# A minibinder against a pyocin R lytic enzyme

The target is a pyocin R lytic enzyme from Herbaspirillum, or possibly one domain of it: MILTLAQLQRIMPASTRASLFLEPLNAAMQEFGIDTRLRMAAFLSQIGHESGQFHFMEELASGAAYDNRADLGNTNPEAIRIAAAHGSTPGRFWKGHGPIQITGYHNHLAAMLALHVDCVEQPRLLCEPVHGCRAAGWFWSVNGLAKWADAGDIDGVSDLVNRGKKTVAIGDANGFAERKAIYERALEVIP

The starting binder has 63 residues: MFGYVLSPEAIILVLIKNISYVIEIYRTDKNEKEGRKKIKKYIKRIKIMFKKLIKQIKKELKQ

Co-folded model of the target and the binder:
Amino acid sequence: MILTLAQLQRIMPASTRASLFLEPLNAAMQEFGIDTRLRMAAFLSQIGHESGQFHFMEELASGAAYDNRADLGNTNPEAIRIAAAHGSTPGRFWKGHGPIQITGYHNHLAAMLALHVDCVEQPRLLCEPVHGCRAAGWFWSVNGLAKWADAGDIDGVSDLVNRGKKTVAIGDANGFAERKAIYERALEVIP
Amino acid sequence: MFGYVLSPEAIILVLIKNISYVIEIYRTDKNEKEGRKKIKKYIKRIKIMFKKLIKQIKKELKQ
Repeated sequence: MILTLAQLQRIMPASTRASLFLEPLNAAMQEFGIDTRLRMAAFLSQIGHESGQFHFMEELASGAAYDNRADLGNTNPEAIRIAAAHGSTPGRFWKGHGPIQITGYHNHLAAMLALHVDCVEQPRLLCEPVHGCRAAGWFWSVNGLAKWADAGDIDGVSDLVNRGKKTVAIGDANGFAERKAIYERALEVIP
Repeated sequence: MFGYVLSPEAIILVLIKNISYVIEIYRTDKNEKEGRKKIKKYIKRIKIMFKKLIKQIKKELKQ
């Protein structure tokens, strides 16, 4: 199934950038098996929330708060060396990028390896619609989100995107109300 | 998703894909400067990701 511009605008009515993302988004959804009503609705809910309906492709904060996140790989000597070569620090250099807000050195490294796009040296490549939508589709695929979407478990999808695993508490993902609102609009719009 | 950390399964899938990718570049482009640069770059990145995988598995086995 392929979205029309009118459908995307109804799902994400706050977006002024829907036309820019339409074709890359459809291509990424087909590439990564996001091809049913339930899967597409869950996916769109997450990228809509994470990107402010395509308003933010780069995190607004500086990213300095992530500099000491060893779990993101930002204390890795190679991360420090690369960021310094670009006049930056690891948290600043690899802050959130793209529709799904890939964050951290290790996650940008994984995206580079998955997409064969060097977002380690050039993280803002993930802000470009084609690369960014592919990164979001890859993230969806590699984290097994399709099975949660097929079950209609938008809480489970939201938890995995936000925290990396399913939690027992319902509605505990950051911004769950917004994610659910986009999800419900997508279910109405997508036949 | 500023707090997300990839699972070991996700890292394994990425590593498997990239071994095949490097082999493909080796078979088709090893005699070209850009192909050799890609091979060296991706091998270095694969090594870093593999070290991350091992460290993460060791941490989980200690729980």

The binder meets the site with an N-terminal loop and two helices. Its loop reaches toward target I100, I102, W138 and F139. Its helices cover target L109, A110, M112 and L113, a nonpolar patch bordered by H116 and the acidic E78, D118 and E121.

Every structure and outcome here is computed, and no binding has been measured. Each design is compared with the current lead, initially the starting binder.

## The N-terminal loop and the helical contacts

What happens when the binder takes F2I and N18M together?

Prediction: The calculation strongly disfavors the pair. In the lead, binder F2 rests on target Y66, while N18 in helix 1 hydrogen-bonds to H116 and the L113 backbone. Methionine cannot reproduce those side-chain bonds, but the design has no reliable pose, so the cause is uncertain.

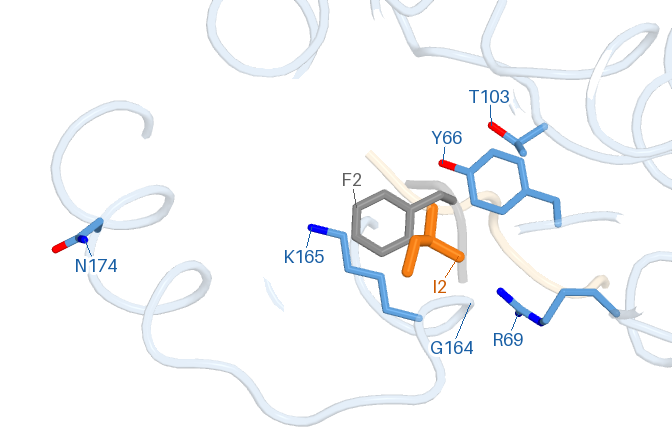
F2I near target Y66, R69 and T103, with the old side chain gray, the new one orange and target residues blue. Each close-up shows one of several predicted models, with close polar atoms joined by dashes; the text follows the consensus of the predictions, so the two can differ.

How does the binder fare with L6F in the loop and L13F in helix 1?

Prediction: This design is strongly disfavored. Binder L6 touches target W138, and F6 adds A110 and V142, while position 13 loses its faint contact with V142. Nearby, binder Y4 gives up hydrogen bonds to N107 and N143. The added bulk may disturb the loop, though neither swap is isolated.

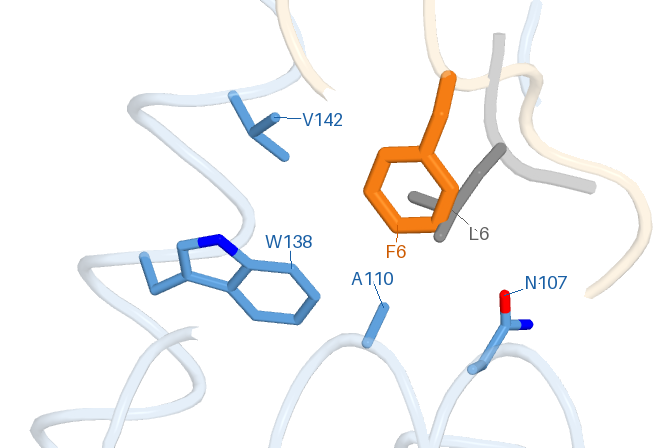
L6F among target N107, A110, W138 and V142.

What about L6K, paired with Y42N in helix 2?

Prediction: The calculation comes down heavily against them. Binder L6 lies against target W138, and Y42 covers M112, L113 and H116. A charge and a small amide plausibly suit these surfaces poorly, but no dependable pose emerges to show it.

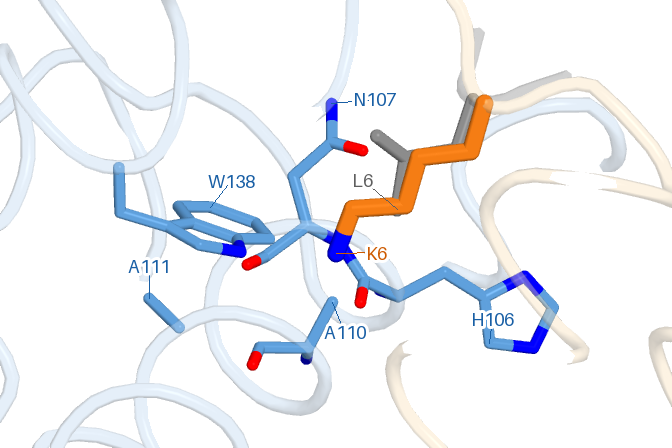
L6K laid onto the earlier design's pose, near target N107, A110 and W138.

Suppose the swaps are F2T and K41H, the latter in helix 2?

Prediction: They are strongly disfavored, and the binder's placement is uncertain. Threonine offers target Y66 less surface than phenylalanine does. Histidine, shorter than lysine and mostly uncharged, is unlikely to keep binder K41's salt bridge with D118. Either change could matter.

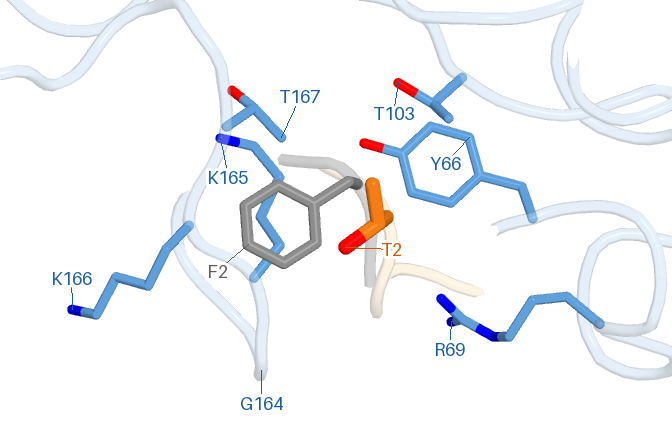
F2T near target Y66, R69 and T103.

Where does F2L lead, combined with Y21S in helix 1?

Prediction: The result is far less favored than the current lead. The swaps remove the binder rings that rest on target Y66 and H116, respectively. Without a trustworthy pose we cannot separate their effects.

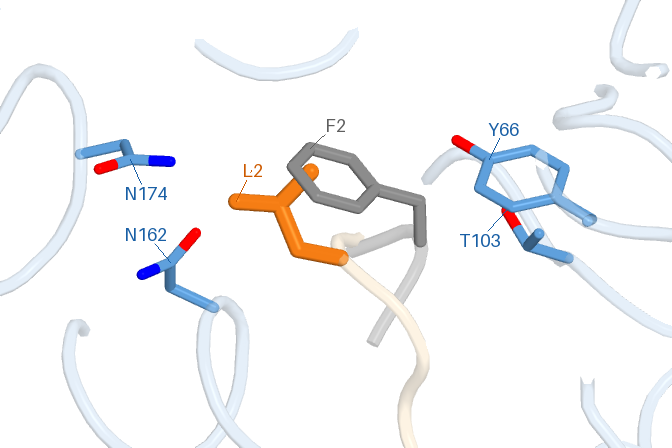
F2L near target Y66, T103 and N162.

## Helix 1 and the loop leading into it

What does V14A do on its own?

Prediction: It is strongly disfavored by the calculation. Binder V14, in helix 1, packs against target L113 and W138, whereas alanine makes no lasting contact. Binder N18 also loses its hydrogen bond to H116. In this pose, the smaller side chain seems to leave space unfilled.

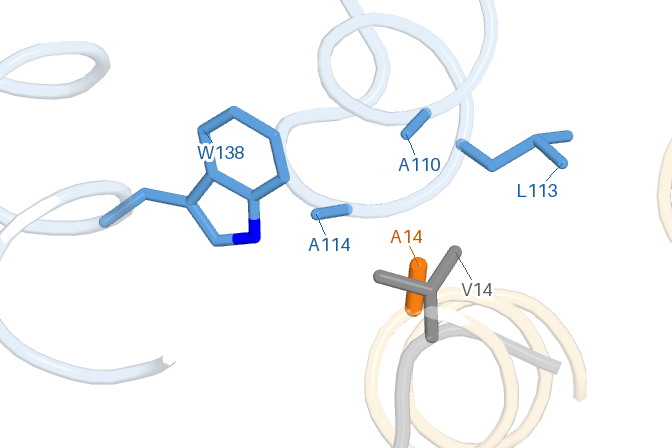
V14A beside target A110, L113, A114 and W138.

How does the loop respond to V5P?

Prediction: The calculation favors it, and it becomes the current lead. Proline touches target D71 just as valine does, but its neighbors rearrange. Binder M1 leaves I100, I102 and F139, while F2 moves onto I102 and F139 and forms backbone hydrogen bonds with I100 and Q101. Proline restricts backbone rotation, which may hold the loop in a shape suited to this pairing.

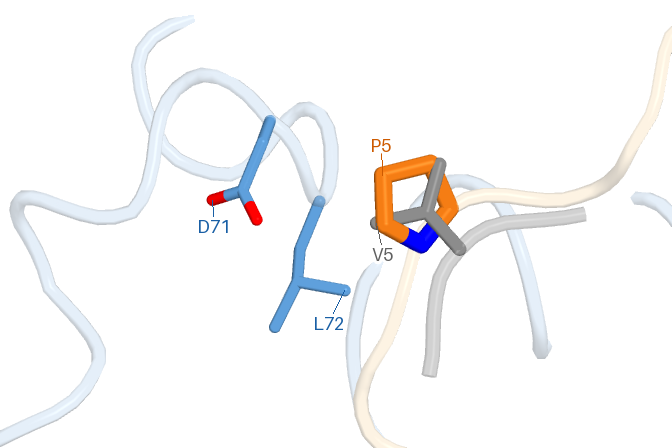
V5P beside target D71 and L72.

With that proline in place, what follows from F2K and Y4F?

Prediction: The pair is disfavored. Binder K2 makes a salt bridge with target E59, but gives up F2's backbone bonds and its packing on I102, W138 and F139. F4 stays against F139, without the hydroxyl that bonds to the L160 and V161 backbone. The salt bridge appears too little to repay these losses.

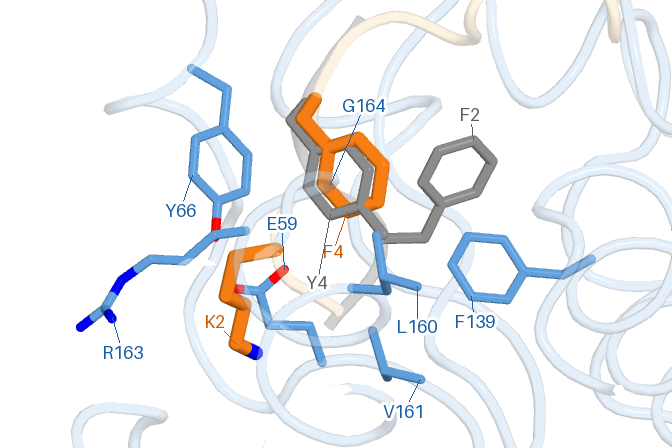
Y4F and F2K with target E59, Y66, F139, L160 and V161.

## The helices over L109 and L113

What if V14A is combined with R45Y in helix 2?

Prediction: This combination is favored, and both swaps join the current lead. Binder A14 touches target A110, where valine meets L113 and W138. Position 45 keeps L109 and M112 but trades salt bridges with E78 and E121 for packing on I82 and V120, nonpolar partners that suit a ring. V14A alone fares badly in the starting binder, so its effect seems to depend on context, which now includes both P5 and Y45.

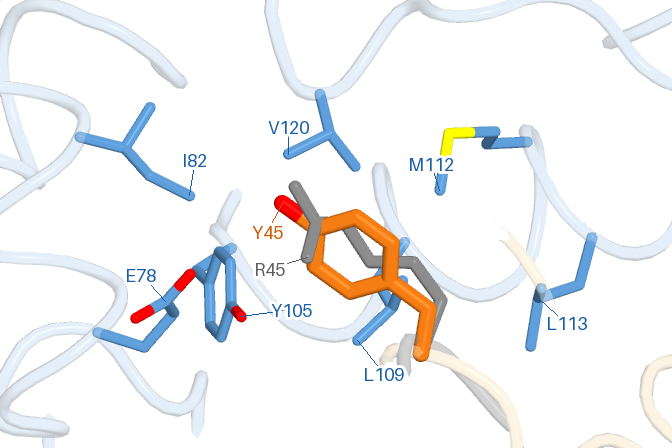
R45Y among target E78, I82, L109, M112 and V120.

How do A14G in helix 1 and M49L in helix 2 compare?

Prediction: The calculation strongly disfavors them. Binder G14 loses alanine's contact with target A110, while L49 keeps methionine's L109 and L113 contacts and adds A110. Glycine's missing methyl group and tendency to loosen helices make it a plausible cause, though the swaps are not tested apart.

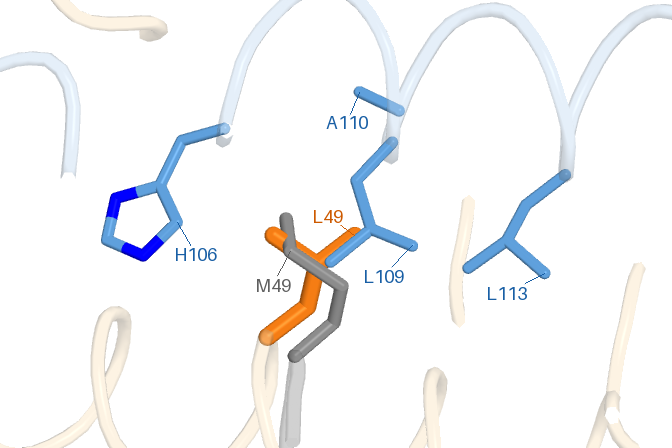
M49L against target H106, L109, A110 and L113.

## The loop and helix 1, from F139 to L113

What does Y4F do by itself?

Prediction: It is neither favored nor disfavored, and the lead stays. The binder's ring still lies on target F139, R163 and G164, and its backbone still bonds to N107. The hydroxyl's bonds to L160 and V161 thus seem dispensable. This points to F2K as the costly swap in the earlier pair, although the lead has since changed.

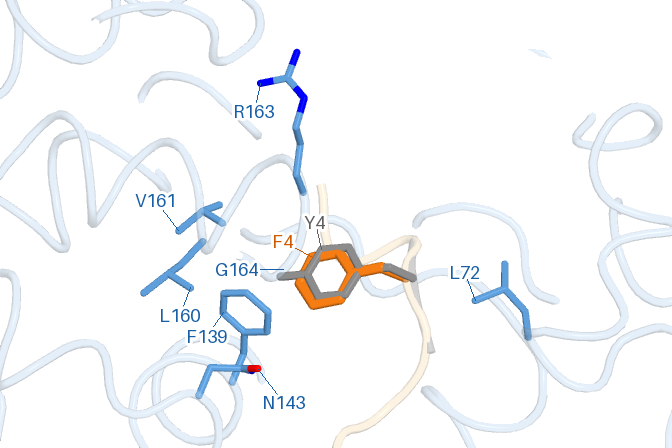
Y4F beside target F139, L160, V161, R163 and G164.

And L15M, in helix 1?

Prediction: The swap is heavily disfavored. Binder L15 only grazes target L113, and methionine has no stable target contact. Binder L6 loses N107, and N18 loses its bond to the L113 backbone. These small changes do not explain so large an effect, and altered packing within the binder is only a guess.

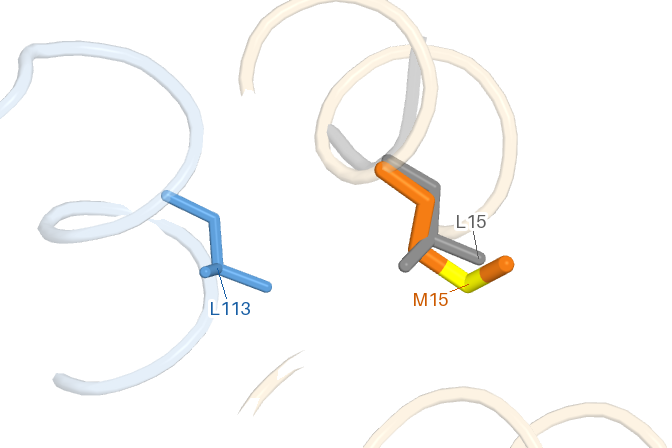
L15M near target L113.

What happens with L6F alone?

Prediction: The calculation is strongly against it. Binder L6 here touches target H106, N107 and A110, while phenylalanine leaves H106 and reaches W138, F139 and V142. Meanwhile, binder F2 loses W138 and its backbone bond to N107, and Y4 loses F139. The ring appears to compete with its own neighbors, so its added contacts come at their expense.

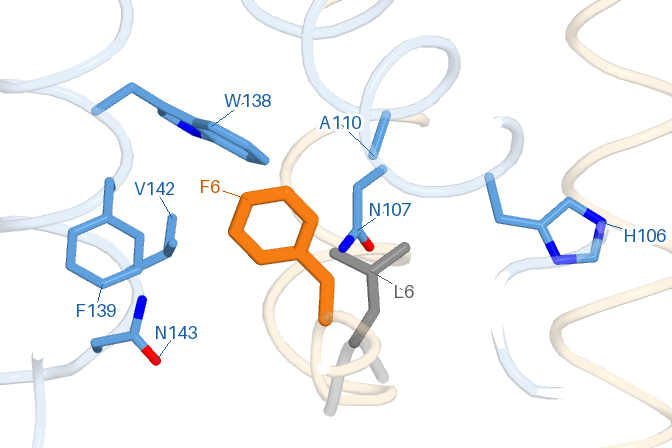
L6F among target N107, A110, W138, F139 and V142.

Now what about F2I together with N18G?

Prediction: The pair is favored and carried into the current lead. Binder I2 keeps target I102 and F139, leaves W138, and packs on I100, Q101 and V161. Its backbone remains bonded to Q101, T103 and N107. In helix 1, G18 makes a backbone-to-backbone bond with L113 in place of asparagine's side-chain bond.

A branched side chain may fit this pocket well, and glycine may let the helix approach closely, but neither earns separate credit. The earlier, disfavored F2I design has a different partner swap and a loop without P5.

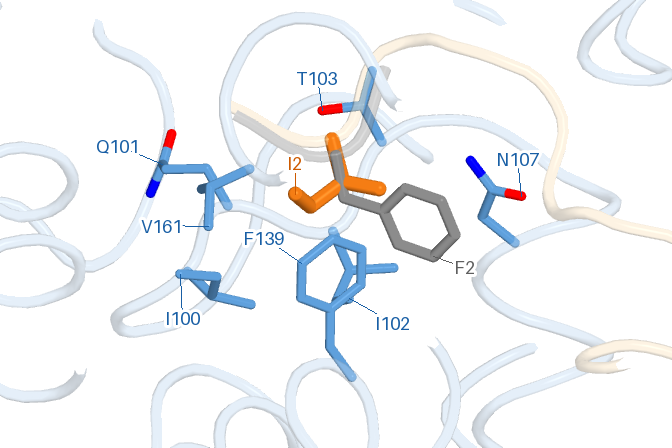
F2I among target I100, Q101, I102, F139 and V161.

## The contacts around H116, D118 and E78

What comes of Y21F with K30G, in the loop between the helices?

Prediction: The calculation shows no clear preference, so neither is kept. Binder F21 rests on target H116 as tyrosine does, and position 30 has no persistent target contact with either residue.

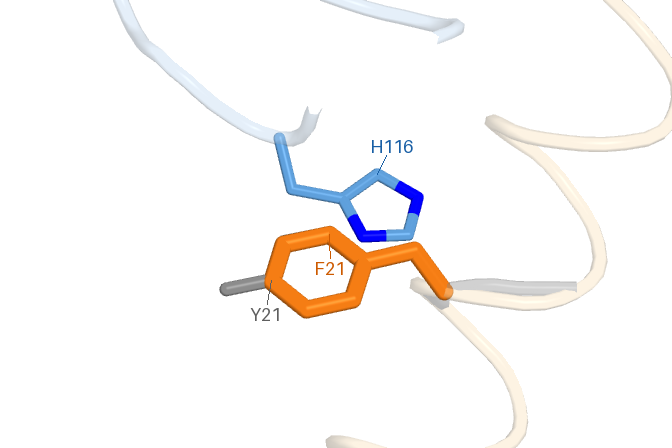
Y21F beside target H116.

How does Y21F fare without K30G?

Prediction: It comes out about level with the current lead, which stays. The binder's ring again meets target H116, suggesting that the hydroxyl adds little here.

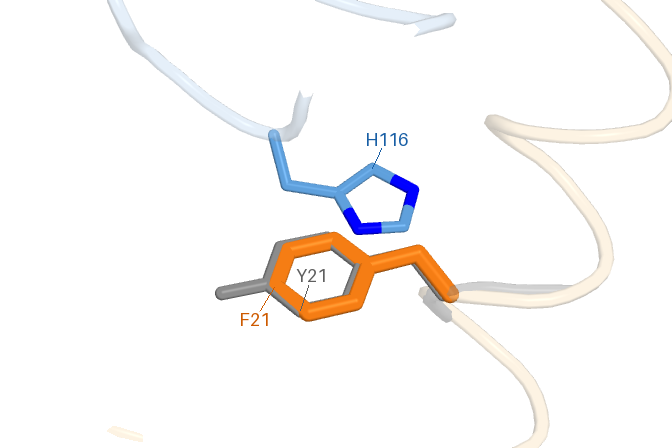
Y21F and target H116.

What does Y45K change in helix 2?

Prediction: Neither residue is clearly favored, and Y45 is retained. Lysine loses tyrosine's packing on target I82 and V120 and its hydrogen bond to E121, but gains a salt bridge with E78. Both cover L109 and M112. A long side chain over that patch may matter more than aromatic character.

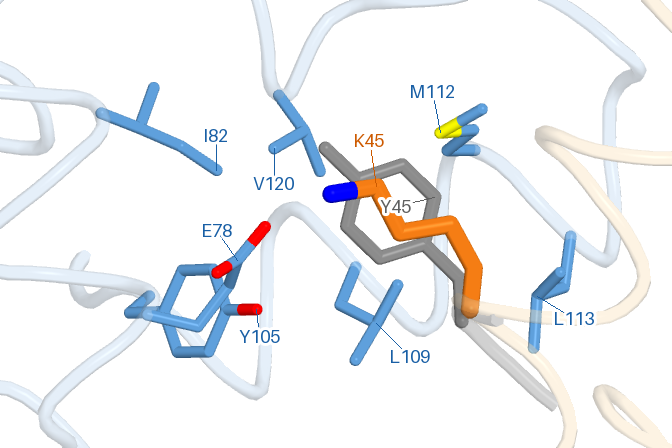
Y45K among target E78, I82, L109, M112 and V120.

What about K41L and I48E, both in helix 2?

Prediction: The calculation rates them about equal to the lead, and they are not adopted. Binder L41 keeps target M112 but loses the D118 salt bridge. E48 exchanges isoleucine's packing on E78 and L109 for hydrogen bonds to N76 and Y105. Each swap may be harmless, or their effects may cancel.

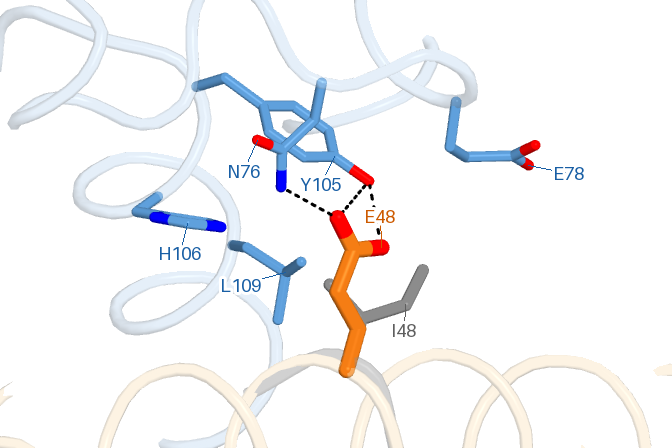
I48E near target N76, E78, Y105 and L109.

## What the target asks of a binder

The best design carries F2I, V5P, V14A, N18G and R45Y: MIGYPLSPEAIILALIKGISYVIEIYRTDKNEKEGRKKIKKYIKYIKIMFKKLIKQIKKELKQ

It is strongly favored over the starting binder, and its interface is predicted with confidence.

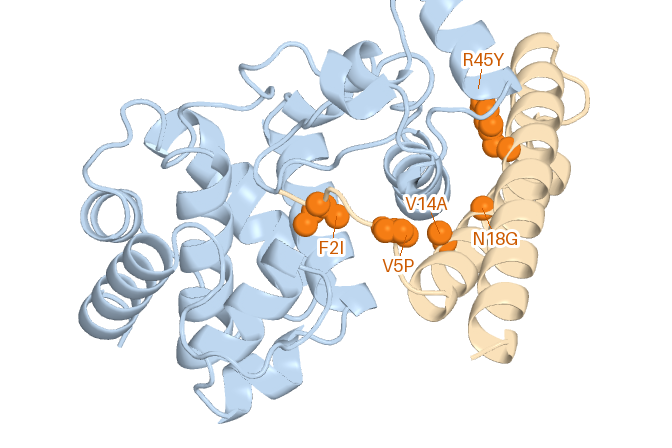
The final complex, with the target pale blue, the binder pale orange and side chains that differ from the start as orange spheres.

The predictions favor a loop that pairs its backbone with target Q101, T103 and N107. Proline at binder position 5 is the only swap favored on its own. Around it, the favored arrangement has a nonpolar residue at 2 against target I102 and F139, an aromatic ring at 4, and leucine at 6. Avoid phenylalanine at 6 and, with less certainty, lysine at 2 or 6.

In binder helix 1, the predictions favor keeping L15. Small residues at 14 and 18 suit the later leads, but only in combination with other swaps, and glycine at 14 is suspect. Either tyrosine or phenylalanine serves at 21, against target H116.

In binder helix 2, the favored design covers target L109, M112 and L113 with Y42, Y45 and M49, although lysine does about as well at 45. Positions 41 and 48 tolerate the one pair of replacements tried. Across the site, the predictions favor a well-seated loop and close nonpolar packing, and an added contact helps little if it displaces a neighbor.